# A minibinder against an Enterococcus PRC-barrel protein

We began with a 64-residue minibinder, three helices and a short tail, set against a PRC-barrel domain-containing protein from Enterococcus.

The target: MIETDYSYSNQLLELYSKDIDDYGSESFSLGYILQDLGSFILFMSISETGTLDSIQIRSKKYLVKIIDDSAYIRMYEFFVSYNKINKSFDNYDLGSIINLEKIKTIDDLLTNNLVLKKSVTVIHSNDESVFTGKINLLDSKKLVLSIIDYESITKTNKKTINIDDLICIDIVSVENFLLDKYIETNHL

The starting binder: KIMSRLAEILREVVREAPPGASRREIRAEAEARQFDALREEYGMGPGNARHHIRVFFRYVQRFR

Predicted structure:
Amino acid sequence: MIETDYSYSNQLLELYSKDIDDYGSESFSLGYILQDLGSFILFMSISETGTLDSIQIRSKKYLVKIIDDSAYIRMYEFFVSYNKINKSFDNYDLGSIINLEKIKTIDDLLTNNLVLKKSVTVIHSNDESVFTGKINLLDSKKLVLSIIDYESITKTNKKTINIDDLICIDIVSVENFLLDKYIETNHL
Amino acid sequence: KIMSRLAEILREVVREAPPGASRREIRAEAEARQFDALREEYGMGPGNARHHIRVFFRYVQRFR
């Protein structure tokens, strides 16, 4: 487990996650740590083209390493800067949805999604299944999610997820923003 | 565990890749094997399988 001294230095980071094999994988997420939430971090993930991809709540127990300087980071700092200059970094203004000054807990963040009916994507620790859908109920220990079936793009069953069992949850993403617009526009 | 299985498949593809294989070539092969595994081992429909793969690669940007 990585220690809790997380900086808000606006540094682009390589964030390495635990996997089941001790392979020494070079796999990582690229992005910025926005806030330390105790057992979780708030992380802004950057796409392969240097654009805002998602804002994630990630469990610290699944993080193994953080790198703050590399050739890859330096290249992506340029990509991000180039996209910002060309007003292409965050086309849907998704980064502004979260007011960091008012956020103290993950419950604050998830309540925002519940109230605004914004879809989330959850990876659950039990089986590492991915569930995407809207929060119906939230308390300090659990959330109830109405799952979207990607075969039909319709709601299916509800899933109760214990917050202690979260590996990560995308509270904002380009994909979920577009999904929500599609559902809204087509009255699904 | 699904995400761990997808990571295992990616590691196998990376290990097997010939010298000079591009990221795009490695990812395409990994996605093909991951899709088959999700369909066959987890009984997942094609739409849900591709969704899982998209989410996986959102968390795995570099894999050389």

Every structure and outcome here was computed, with each change judged from a predicted interface rather than measured.

The binder's third helix lay across the target's strands, with V55 and Y59 against target I123, and R54 and R58 paired with acidic side chains. Its N-terminus met target D127 and E128, its second helix reached target E48, and its tail ran alongside target F28. Each mutant was built on the best design so far, the current lead, and compared with it.

## I2P

Put simply, I2P was predicted to leave the binder holding on about as before. At the start of the first helix, isoleucine had touched target S129 and made a backbone hydrogen bond with target D127. Proline, which has no amide hydrogen to donate, lost that bond and only grazed the target. Those contacts seemed dispensable, and we kept the starting design.

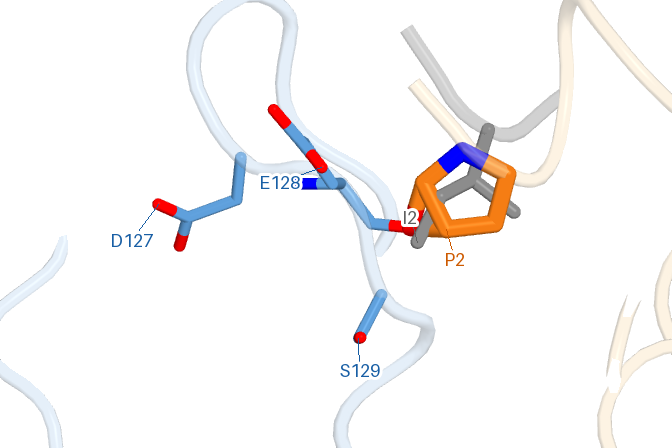
I2P is shown with the old side chain in gray, the new one in orange, and target D127, E128 and S129 in blue. In every panel, a dashed line is a polar contact in that particular model; the description keeps to bonds found in a majority of the models.

## R58N

When R58N was introduced, predicted binding improved. This third-helix arginine had formed salt bridges with target D53, D170 and E175, whereas the short, neutral asparagine only brushed target S45, D53 and E175. Binder Q61 picked up a contact with target S29, but the contacts did not really explain why surrendering salt bridges should help. This mutant became the current lead.

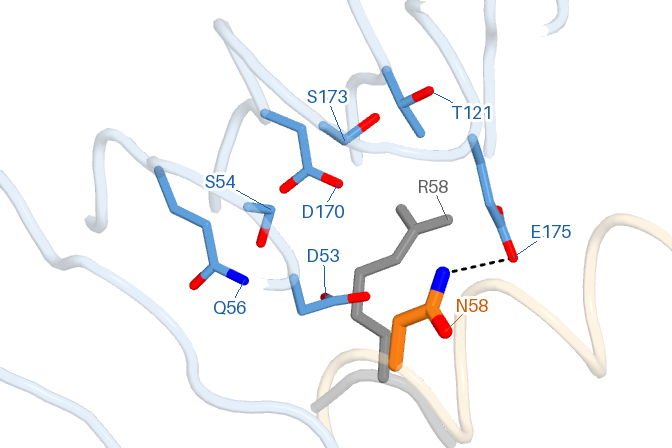
R58N is shown with target residues including D53, D170 and E175.

## N48E

For N48E, the computed verdict on binding was essentially no change. The third-helix asparagine had hydrogen-bonded with target D149, Y150 and E151, and glutamate kept only a backbone bond to E151. An acid would seem poorly suited to that acidic loop, but new bonds from binder Y59 and R64 to the target's backbone may have compensated. We kept N48.

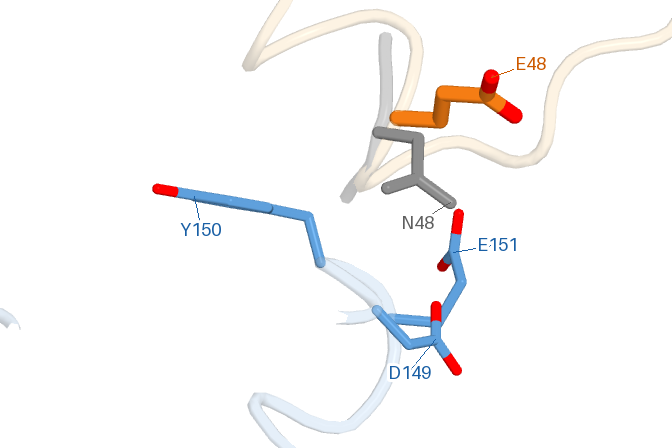
N48E appears beside target D149, Y150 and E151.

## H51V

In short, H51V left the modelled grip much as it was. Valine still rested against target Y150 from the third helix, but could not supply histidine's hydrogen bond to target T132. Elsewhere, hydrogen bonds appeared around the binder's tail while the salt bridges to target E48 disappeared, perhaps an even trade. The substitution was not carried forward.

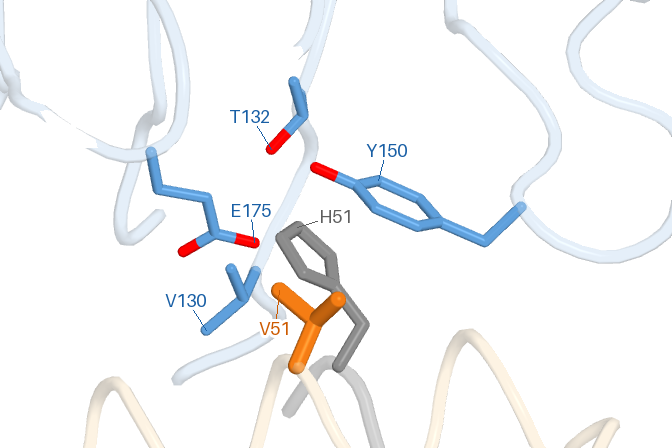
H51V is drawn with target V130, T132, Y150 and E175.

## M3R+H52F

When M3R+H52F went into the current lead, predicted binding declined. In the first helix, methionine had nestled against target I123, E128 and V130; arginine kept I123 and bonded to the backbone of target D19 and D127. In the third helix, phenylalanine spread over target E128, S129 and V130 but lost histidine's hydrogen bond to V130. Binder I2 also lost its backbone bond to target D127. A disturbed N-terminus was a plausible cause, though neither substitution was tested alone. Both were dropped.

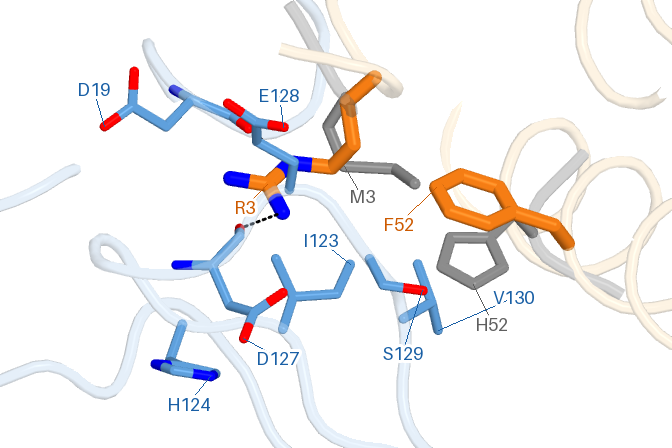
M3R+H52F is shown among target residues including D19, I123, D127, E128 and V130.

## R27K

With R27K, the verdict was no real change in predicted binding. Lysine preserved the salt bridge from the second helix to target E48, which suggested that either positive side chain could serve. The current lead retained its arginine.

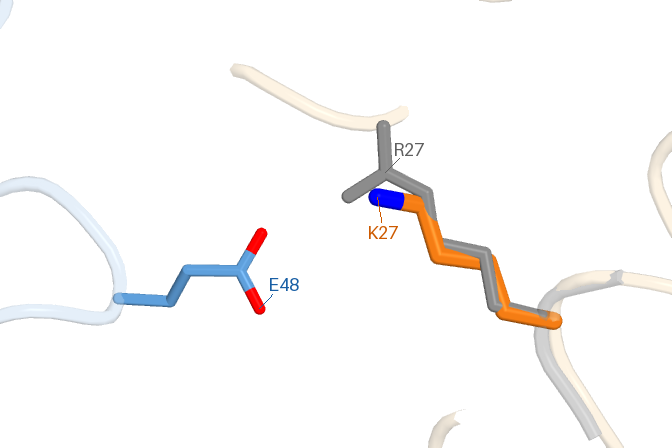
R27K appears with target E48.

## S4G

Put simply, S4G was predicted to make the binder stick less tightly. This first-helix serine had hydrogen-bonded to target E128 through both backbone and side chain. Glycine kept only the backbone bond, and neighbouring binder M3 lost touch with target V130. The missing hydroxyl may have mattered, as may glycine's tendency to loosen a helix. We kept serine.

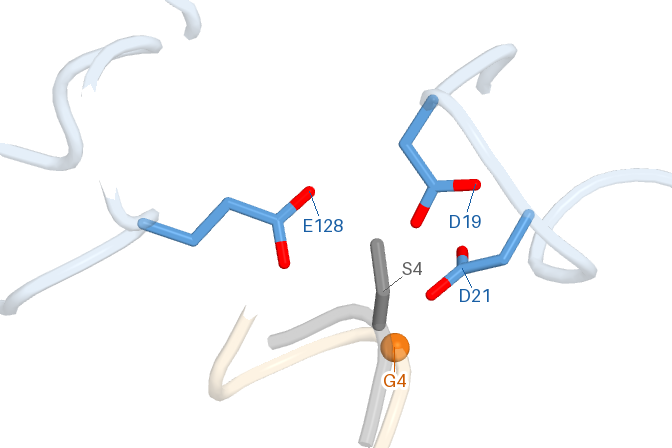
S4G is drawn with target D19, D21 and E128.

## R62S

When R62S was introduced, modelled binding held steady. The tail arginine had leaned on target F28 and Y72. Serine kept both contacts, adding a backbone bond with F28 and a hydrogen bond to Y72. However, binder Q61 let go of target Y72 and binder H52 lost its bond to target V130, so gains and losses may have cancelled. The current lead stood.

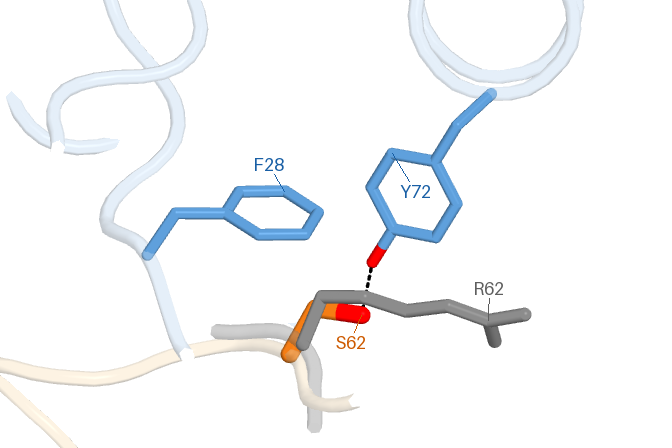
R62S is shown beside target F28 and Y72.

## R62H

For R62H, the computed verdict on binding was improvement. Where arginine had touched target F28 and Y72, histidine also reached L30 and Y76, and it hydrogen-bonded to Y72 and the backbones of F28 and I46. Binder R23 exchanged its salt bridge with target E48 for hydrogen bonds to those tyrosines.

Serine had made the F28 and Y72 bonds without benefit, so they were probably insufficient by themselves. A compact, polar ring may have suited this largely aromatic patch better. The mutant became the current lead.

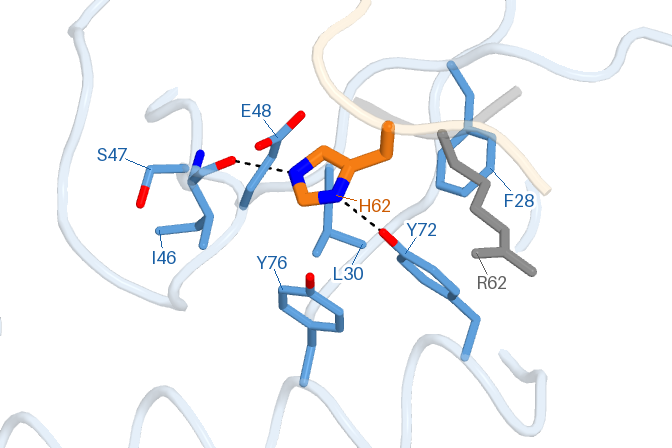
R62H appears among target residues including F28, L30, I46, Y72 and Y76.

## Y59Q

In plain terms, Y59Q weakened the predicted hold. At the end of the third helix, tyrosine had hydrogen-bonded to target S17 and pressed against target R58, I123 and C168. Glutamine touched target I20 and I123 and bonded to target R58, but gave up S17 and C168. The binder's tail also lost contacts with target F28. A flexible amide apparently could not replace the broad ring, and tyrosine stayed.

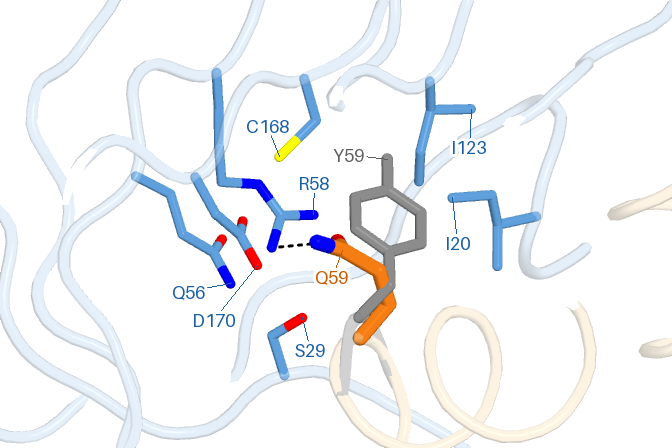
Y59Q is drawn with target residues including I20, R58, I123 and C168.

## R11Q+H62R

When R11Q+H62R entered the current lead, computed binding fell. Binder position 11, in the first helix, only skimmed the target before and after. Arginine at 62 reproduced histidine's contacts and added a bond to the backbone of target S47, yet binder R23 lost its bonds to target Y72 and Y76, and binder V14 left target E26. The result fitted the earlier preference for histidine, possibly acting through its surroundings, but R11Q could have contributed. Neither was kept.

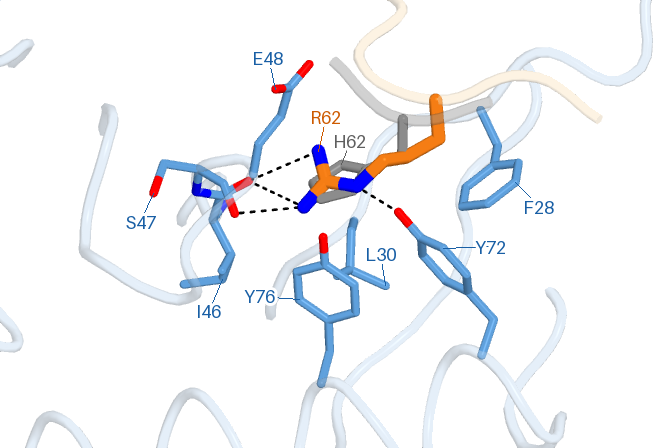
H62R is shown with target residues including F28, S47, Y72 and Y76.

## N58R+Q61P

With N58R+Q61P, the verdict was stronger predicted binding. In the current lead, binder N58 had hydrogen-bonded to target E175. The restored arginine formed salt bridges with target D170 and E175, bonded to T121, and lay against S54 and S173. In the tail, proline gave up glutamine's backbone bond with target F28 and made only glancing contacts, while binder Y59 gained target I20 and binder H62 gained target E48.

Removing this same arginine had helped earlier, so its value may have depended on the tail, which proline perhaps stiffened into a useful shape. Neither substitution could take the credit alone, and both were carried forward.

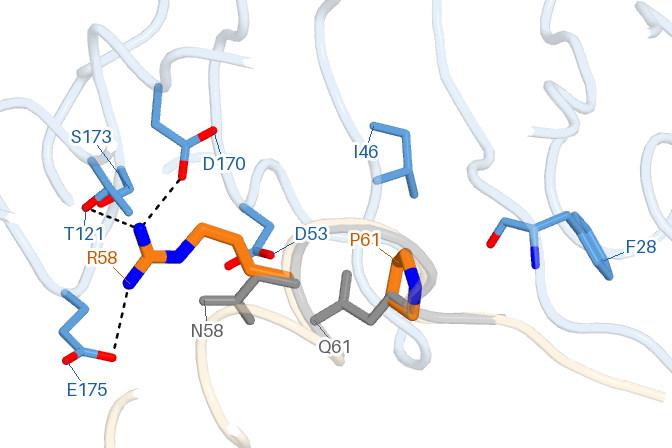
N58R+Q61P appears with target residues including F28, I46, T121, D170 and E175.

## V60I

Simply put, V60I was expected to leave the binder sticking about as tightly as before. Isoleucine sat against target I20, S27 and F28, just as valine had at the base of the tail. The extra carbon found no new partner, and valine remained.

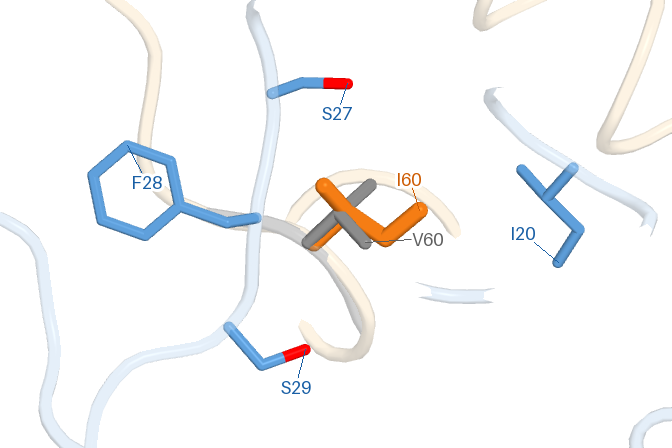
V60I is drawn beside target I20, S27, F28 and S29.

## Y59E

When Y59E was introduced, predicted binding dropped sharply. Glutamate formed a salt bridge with target R58 and a hydrogen bond to target S29, but abandoned tyrosine's contacts with target S17, I20, I123 and C168, and the binder shifted on the target. As with glutamine, losing the ring seemed costly, and placing a charge in partly nonpolar surroundings probably added to the penalty. We kept tyrosine.

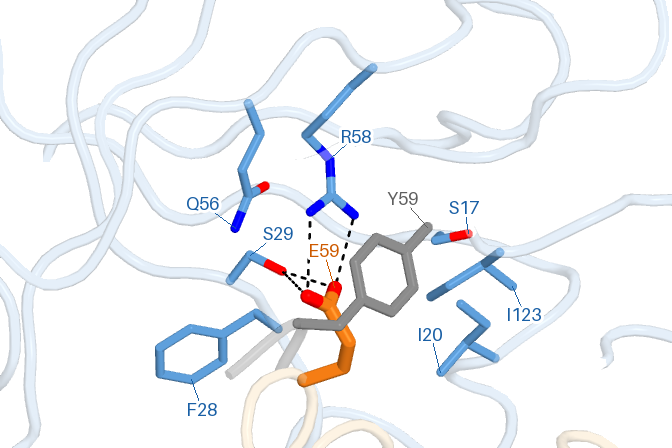
Y59E is shown among target residues including S17, I20, S29, R58 and I123.

## F63V

For F63V, the modelled verdict on binding was no appreciable change. The tail phenylalanine had rested on target S27, whereas valine made only faint contact there and nearby. This ring apparently contributed little, and the current lead was unchanged.

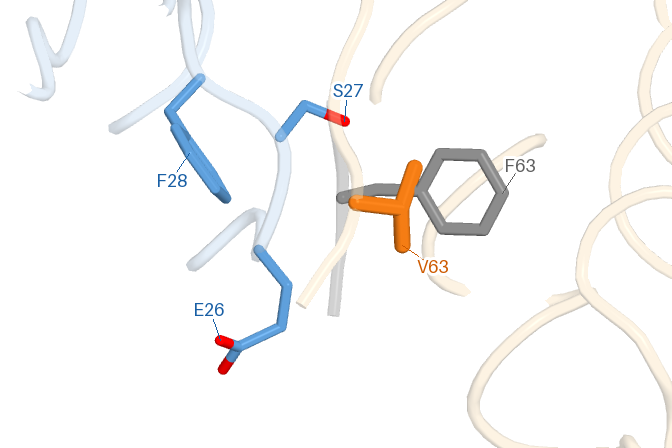
F63V appears with target E26, S27 and F28.

## The best design and what the target wanted

The best design overall was the N58R+Q61P mutant: KIMSRLAEILREVVREAPPGASRREIRAEAEARQFDALREEYGMGPGNARHHIRVFFRYVPHFR

With position 58 back to arginine, it differed from the start only by Q61P+R62H. Its predicted binding was far better, and its interface was modelled with confidence.

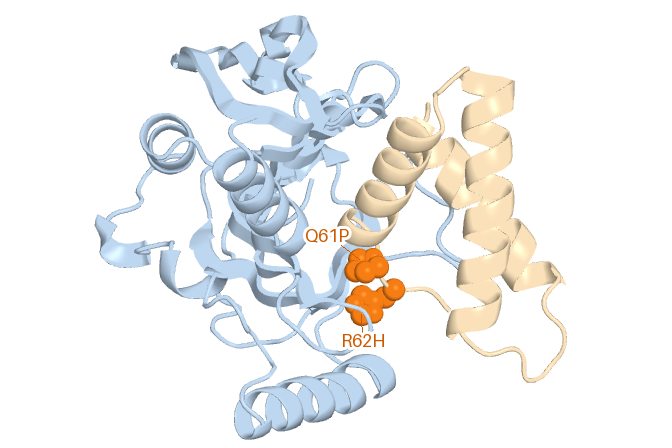
The whole final complex shows the target in pale blue and the binder in pale orange, with the Q61P and R62H side chains as orange spheres.

The predictions favored a third helix laid across the target's strands, anchored by the broad ring of binder Y59 among target I20, R58, I123 and C168. In the tail, they favored histidine at 62 against target F28, L30, Y72 and Y76, along with proline at 61 combined with arginine at 58, which faced target D170 and E175. Near the N-terminus, they favored serine at 4 bonding to target E128. Nonpolar binder M3 and V55 covered target I123 and V130, though neither was tested alone.

The predictions tolerated either positive residue tried at binder position 27, valine or isoleucine at 60, and the substitutions made at 2, 48, 51 and 63. They argued against glutamine and especially glutamate at 59, glycine at 4, and the pairs M3R+H52F and R11Q+H62R. Salt bridges alone were a poor guide: predicted binding rose when R58N removed them and plunged when Y59E traded a ring for one.